Target, coproporphyrinogen III oxidase from Enterococcus (possibly one domain of it): MPKHDFTIVPHSEKLTYKDVELKDAVSVDDALILYLLDSLQWVESSWNDIFKKNIGINYYGVTFFVGEEITHLKSILESWVSLFKNAPNEFTMQKAIYPEEPFFKENILKELLSVIKLCDTALLENNVLVHYGI

Starting design, a 64-residue minibinder: QDEYRDYTEEALAAFKAQVEAHLAGLDEDELEDYKEYAEKRFGEKGHWNGEIRLELVEKALAEQ

A model of the two together, with the target as the first chain:
């Protein structure tokens, strides 16, 4: 299963896609990102360069979230946590690329809550939340 | 448990086709940028299929 990684890096006006940092990263399954993808495209962000403003995640590259962008992302993820609390313990999500892949509710909630915790830490420390795509 | 998330042959083929289609839309400069990113992202630590992704990027560059 391909994974997206989320981490926090110190704020810098020189952040680009060339500055990959995987230390203490939270991994999220691509199947879950694809399930959420339309809602993630509501959040303002920066793609590959912290000054190159865009909307949503860069699926094949680097996404930066700062300030209120992190707050908005967190709110969307919290909504998904609430939705998935109603899910069966094990189920399948319909995706063209990952047929027959089972999802475990506990793992989905753990992944979402872990990214929410990173959002909180990045806001508290006034740092950048980084997403690394597939 | 994550072992149940391994690709089937069909899913792996579909994943490779989607990556190939993405790379085919990139010019040479964009391919070089993606290669640098992919090497840092996948070159030392496996997400599974990291080696496959790097092979596809090298193939796309060789076809330029």
């Amino acid at each position: 299963m391909p994974k997206h990684d989320f981490t926090i890096v110190p704020h810098s006006e020189k952040l680009t896609y060339k500055d990959v940092e995987l230390k203490d990263a939270v991994s999220v399954d691509d199947a879950l990102i694809l399930y959420l993808l339309d809602s993630l495209q509501w959040v303002e962000s920066s793609w590959n360069d912290i000054f190159k403003k865009n909307i949503g995640i860069n699926y094949y590259g680097v996404t930066f979230f700062v300030g209120e962008e992190i707050t908005h992302l967190k709110s969307i993820l919290e909504s998904w946590v609430s939705l998935f609390k109603n899910a069966p313990n094990e189920f399948t999500m319909q995706k063209a690329i990952y047929p027959e892949e089972p999802f475990f509710k506990e793992n989905i909630l753990k992944e979402l809550l872990s990214v929410i915790k990173l959002c909180d830490t990045a806001l508290l420390e006034n740092n950048v939340l980084v997403h690394y795509g597939i | 448990q994550d072992e149940y998330r391994d690709y089937t042959e069909e899913a792996l083929a579909a994943f490779k086709a989607q990556v190939e289609a993405h790379l085919a839309g990139l010019d040479e400069d964009e391919l070089e940028d993606y290669k640098e990113y992919a090497e840092k992202r996948f070159g030392e630590k496996g997400h599974w299929n990291g080696e496959i992704r790097l092979e596809l990027v090298e193939k796309a560059l060789a076809e330029q």

The target site is largely made of loops, including Y59 to G61, I97 to P99 and both chain ends, along with helical Y17 and K18 and strand residues such as D5, V62 and Y132. The binder's first helix lies against target Y60 and I97, its second runs past target Y17 and Y132, and its third touches target M1, P2 and I134. Every structure and outcome here comes from computation, not from an assay.

With Y37->E, computed binding goes down. The starting tyrosine, on the second helix, rests against target Y17, V20, G61 and V62 and hydrogen bonds to the G133 backbone. Glutamate yields no reliable pose, probably because a charge suits this mostly nonpolar patch poorly.

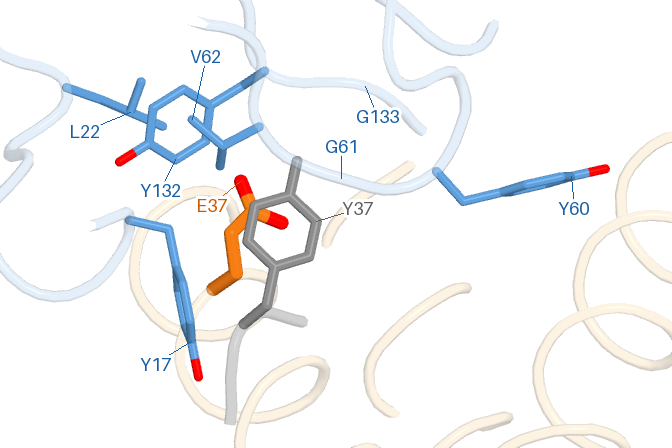
Y37->E near target Y17, V62 and G133, with the old side chain gray, the new one orange and target residues blue. Only one of the repeated predictions is pictured each time, with dashes for its possible hydrogen bonds; the text goes by what most predictions agree on, which may be fewer bonds.

Q18->M/Y37->L/R53->F is predicted to boost binding and becomes the current lead. On the first helix, M18 keeps glutamine's contact with target I97 and adds Y59. L37 gives up the tyrosine's hydrogen bond and sits against target Y17 and Y132, while F53, on the third helix, adds target Y60 to arginine's contact with I134. More hydrophobic packing is a plausible explanation, but the pose also shifts and no single change can take the credit.

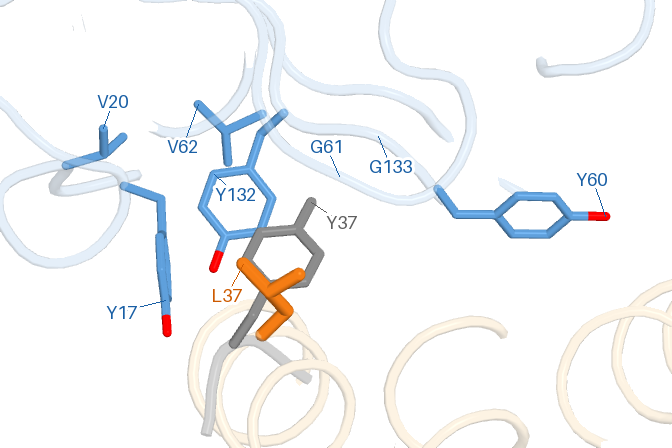
Y37->L with target Y17, V62 and Y132.

K40->Q is predicted to diminish binding. This second-helix lysine hydrogen bonds to the target's V20 backbone and lies along V20 and Y132. Glutamine only grazes target Y17, K18 and Y132, suggesting that lysine's reach matters.

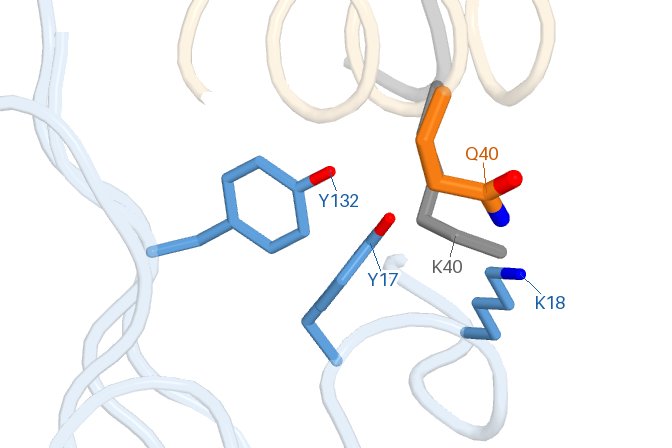
K40->Q near target Y17, K18 and Y132, with the old binder laid onto the new pose.

Computed binding drops sharply with L37->F. Leucine's packing against target Y17 and Y132 gives way to an uncertain pose. The starting design held a tyrosine here, so size alone is an incomplete explanation, but the shifted interface may suit a ring less well.

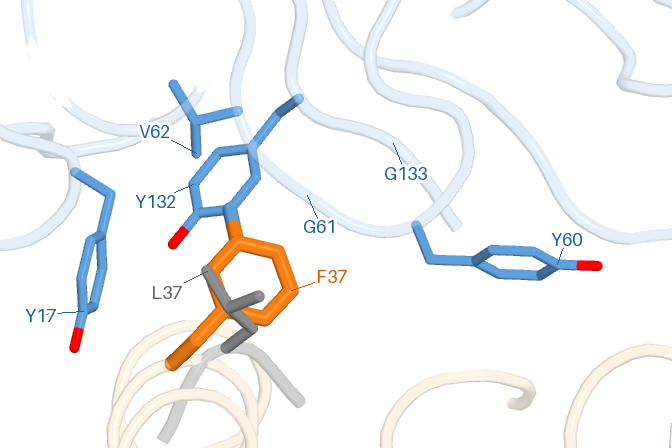
L37->F beside target Y17, G61 and Y132.

Y34->F is predicted to be damaging. Either ring on the second helix contacts target Y60, yet without the hydroxyl, binder D33 loses its hydrogen bond to target Y17, L37 leaves target Y132 and F53 leaves target Y60. The hydroxyl may help seat the helix, though its own contacts do not show how.

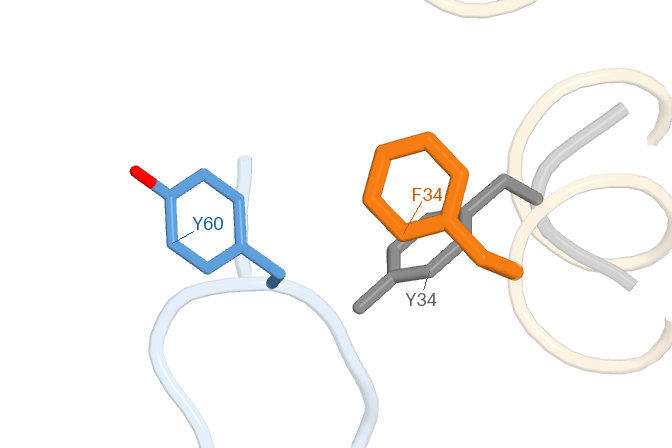
Y34->F next to target Y60.

For K40->S/R41->Q/F53->M, computed binding goes down. Binder R41 has a salt bridge to target D5 and hydrogen bonds to the backbone of K3, Y132 and G133; of these, glutamine keeps only the G133 bond. S40 trades the target's V20 backbone for a bond to Y132, M53 loses target Y60, and the pose moves. Losing the arginine network looks costly, but it is not tested alone.

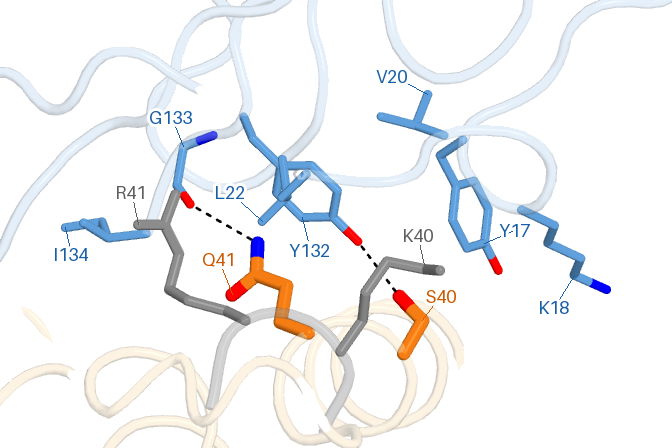
R41->Q and K40->S near target V20, Y132 and G133.

L37->V is predicted to diminish binding. Valine touches the same target residues, Y17 and Y132, so the contacts do not explain the loss. Being a carbon smaller, it may fill the space less completely.

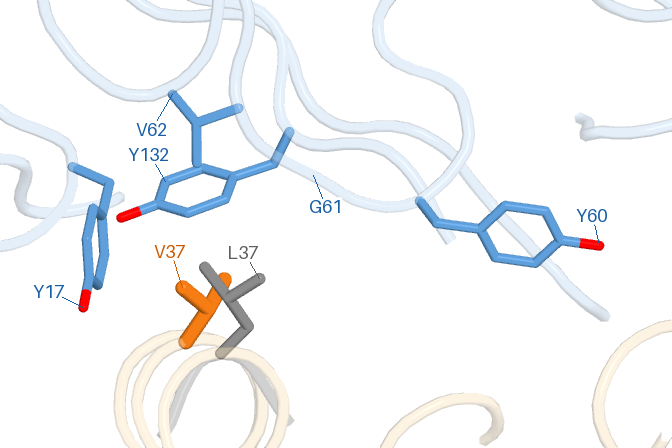
L37->V with target Y17, V62 and Y132.

H47->N also sends computed binding down. In the current lead, this loop histidine touches target K3 and hydrogen bonds to D5 and S27. Asparagine makes no lasting contact, and binder K40 and R41 each lose an interaction with target Y132, so the histidine may steady its neighbors.

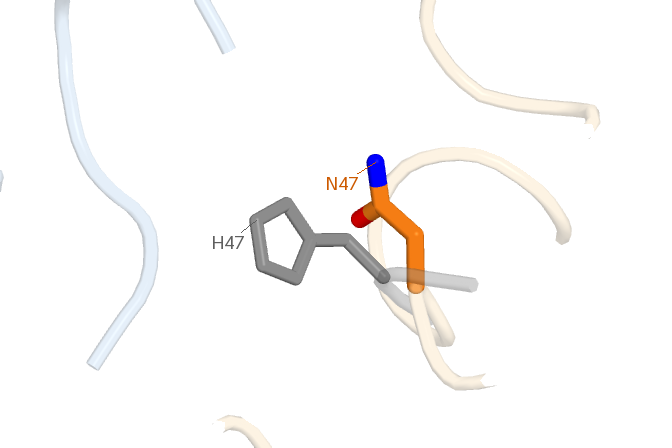
H47->N, with the old binder laid onto the new pose and no target residue close enough to draw.

D33->W/Y34->V/H47->R is predicted to be very damaging, and no dependable pose emerges. It replaces the aspartate bonded to target Y17, the ring against target Y60 and the histidine bonded to target D5 and S27. Any of these could be responsible.

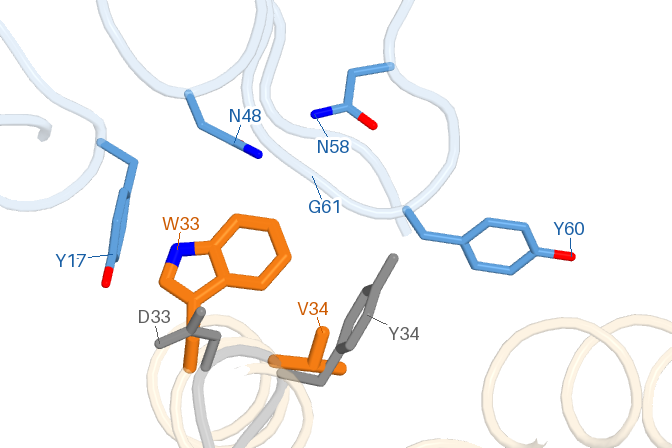
D33->W and Y34->V near target Y17, N58 and Y60.

With A14->V/H22->L/L37->F, computed binding falls steeply. On the first helix, A14 only brushes target I97 and H22 rests on target Y60, but the variant cannot be placed with confidence. L37->F does that by itself, so we learn little about the other two changes.

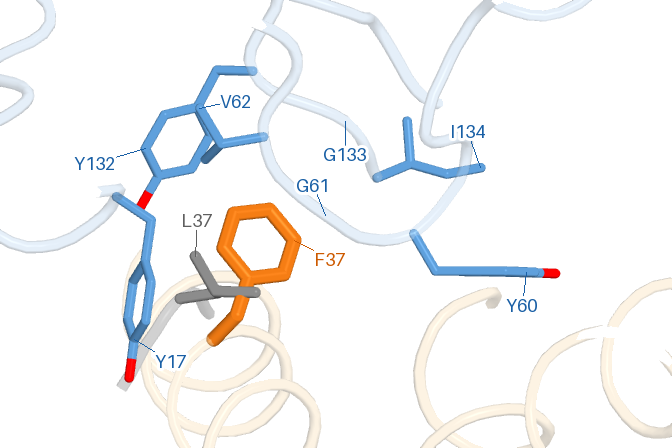
L37->F among target Y17, Y60 and Y132.

E36->N/E44->I/W48->I is predicted to diminish binding greatly, again without a reliable pose. In the current lead, E36 lies against target Y17 and K18, E44 bonds to the target's L22 backbone, and W48 covers target M1 and P2. The variant removes two charges and a large ring together, so the cause stays open.

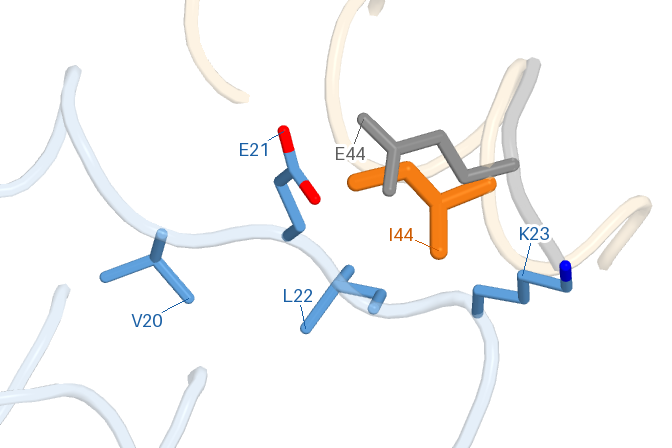
E44->I near target E21 and L22, with the variant laid onto the earlier design's pose.

M18->V brings a large drop in computed binding. Methionine spans target Y59 and I97, whereas valine leaves the pose uncertain. Short and branched, it probably cannot reach as far, and it is also less favorable in a helix.

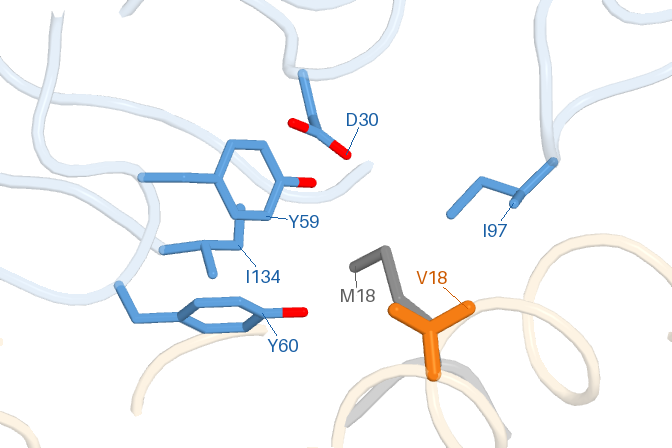
M18->V with target Y59, Y60 and I97.

E44->H is predicted to be damaging. At the end of the second helix, glutamate touches target L22 and bonds to its backbone, while histidine just skims target E21. Binder R41 gains a backbone bond to target I134 but loses its links to K3 and D5, which may account for part of the cost.

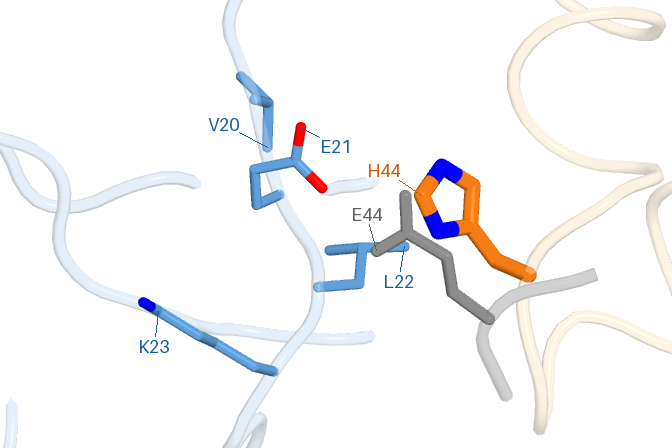
E44->H beside target E21 and L22.

Computed binding goes up with L37->I, and this variant becomes the current lead. Isoleucine keeps target Y17 and Y132, adds G61 and V62, and hydrogen bonds through its backbone to Y132. Binder Y34 also reaches target G61, although a few contacts elsewhere lapse. Leucine and isoleucine are the same size, so the gain likely comes from shape.

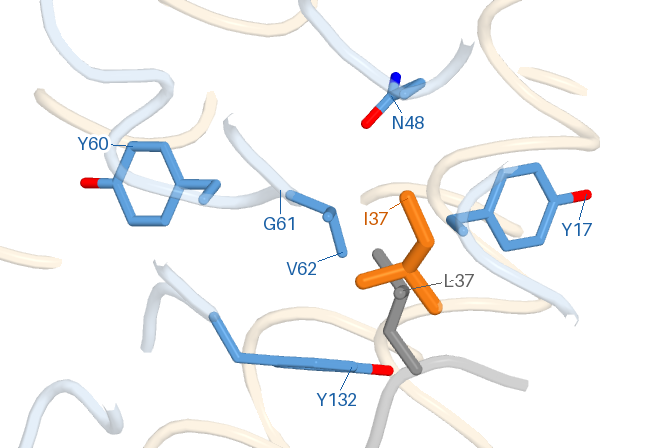
L37->I with target Y17, G61, V62 and Y132.

E44->L is predicted to diminish binding severely. In the current lead, E44 sits close to target E21, so removing the like charge might seem helpful. Leucine, however, hardly touches target L22, and the contacts do not explain so large a loss.

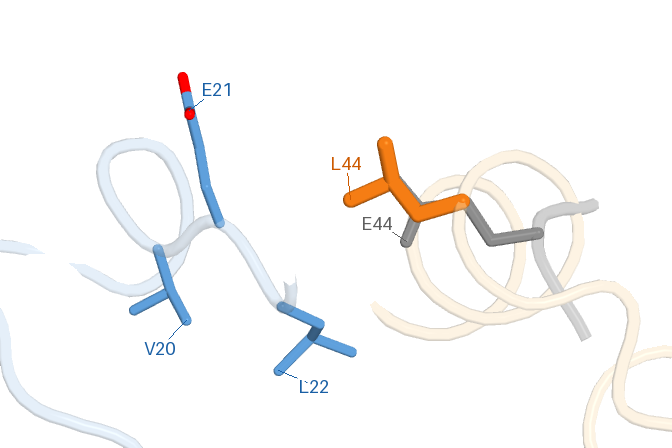
E44->L near target V20, E21 and L22.

H22->N is predicted to be highly damaging. Histidine packs against target Y60, which asparagine barely reaches, and binder M18 loses target I97. New contacts elsewhere do not compensate, suggesting that the ring helps hold the first helix in place.

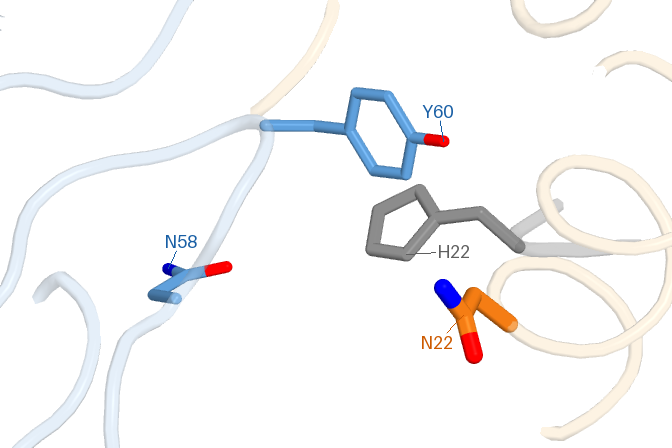
H22->N with target N58 and Y60.

A11->M is predicted to be advantageous and is carried forward as the current lead. This first-helix alanine only grazes target I97, while methionine extends to Y98 and P99, probably covering nonpolar surface that was going unused. Binder Y34 also gains a hydrogen bond to target N48, R41 regains the target's Y132 backbone, and F42 meets target I134.

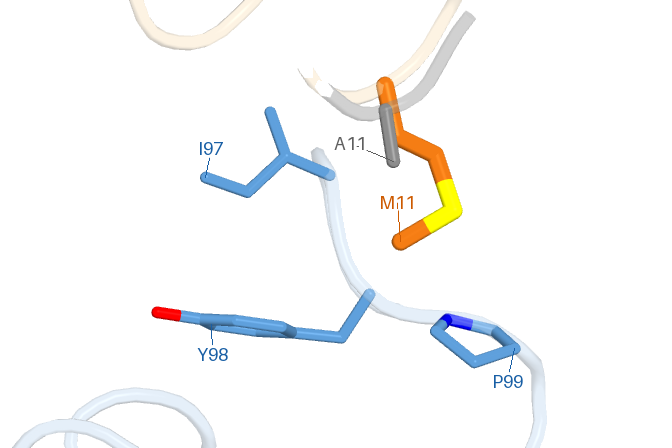
A11->M alongside target I97, Y98 and P99.

With I37->F, computed binding goes far down. Isoleucine's fit against target Y17, G61 and Y132 is replaced by an unreliable pose, echoing the earlier swap from leucine.

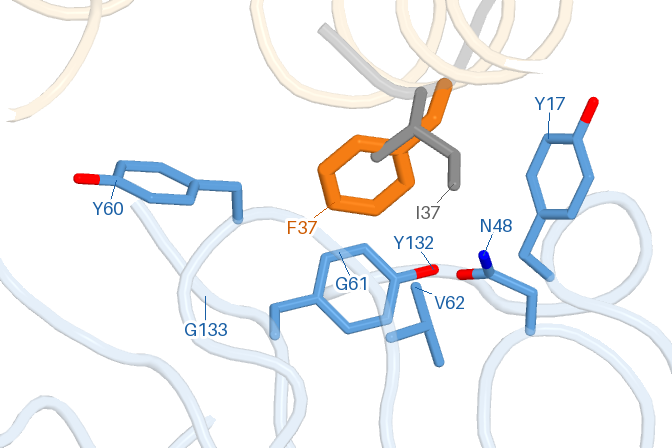
I37->F with target Y17, G61 and Y132.

E3->P/I37->F/G43->K is predicted to diminish binding strongly. Binder positions 3 and 43 make no steady target contact before or after. F37 touches target Y60 to V62 and Y132 to I134, but the pose shifts, F37 and D33 no longer pack against target Y17, and binder F15 and V19 leave target Y60. The ring may gain its contacts by displacing the rest of the interface.

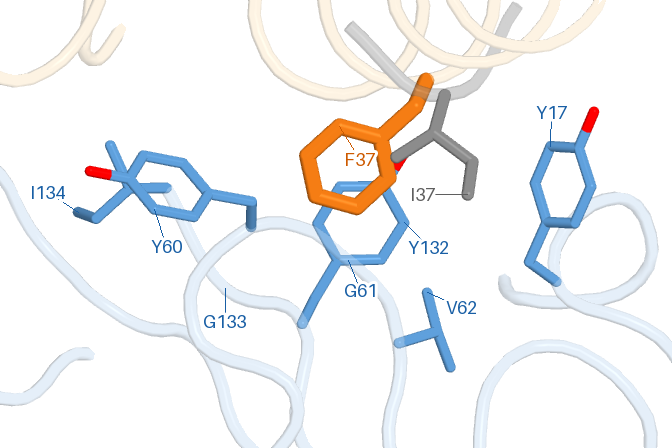
I37->F among target Y60, V62, Y132 and I134.

The best design overall is the A11->M variant, which differs from the start by A11->M/Q18->M/Y37->I/R53->F. Its predicted binding is far better than the starting design's, and its interface is modelled with confidence.

Final sequence: QDEYRDYTEEMLAAFKAMVEAHLAGLDEDELEDYKEIAEKRFGEKGHWNGEIFLELVEKALAEQ

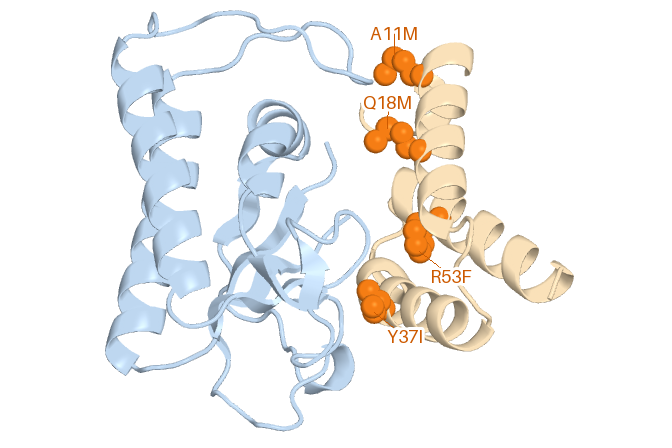
The whole final complex, with the target pale blue, the binder pale orange and side chains that differ from the start as orange spheres.

For this target, the predictions favor a nonpolar core with polar anchors around it. Binder position 37 does best with a medium-sized aliphatic side chain, particularly isoleucine, against target Y17, G61 and Y132. Long, flexible methionines at 11 and 18 suit the target's I97 to P99 loop and Y59. Target Y60 is surrounded by binder F15, V19, H22, Y34 and F53, with direct support for keeping the histidine at 22 and the tyrosine at 34, which in the final model hydrogen bonds to target N48 and N58.

Among the polar positions, the models favor lysine at 40 to reach the target's V20 backbone. They also retain arginine at 41 for target D5 and the nearby backbone, and D33 and E36 for target Y17, though these three are only changed in combinations. E44 and H47 are worth keeping even though neither makes a steady contact in the final model. The changes to avoid, on these predictions, are glutamate, valine or phenylalanine at 37, shorter side chains at 18, 22 or 40, removing the hydroxyl at 34, and leucine or histidine at 44.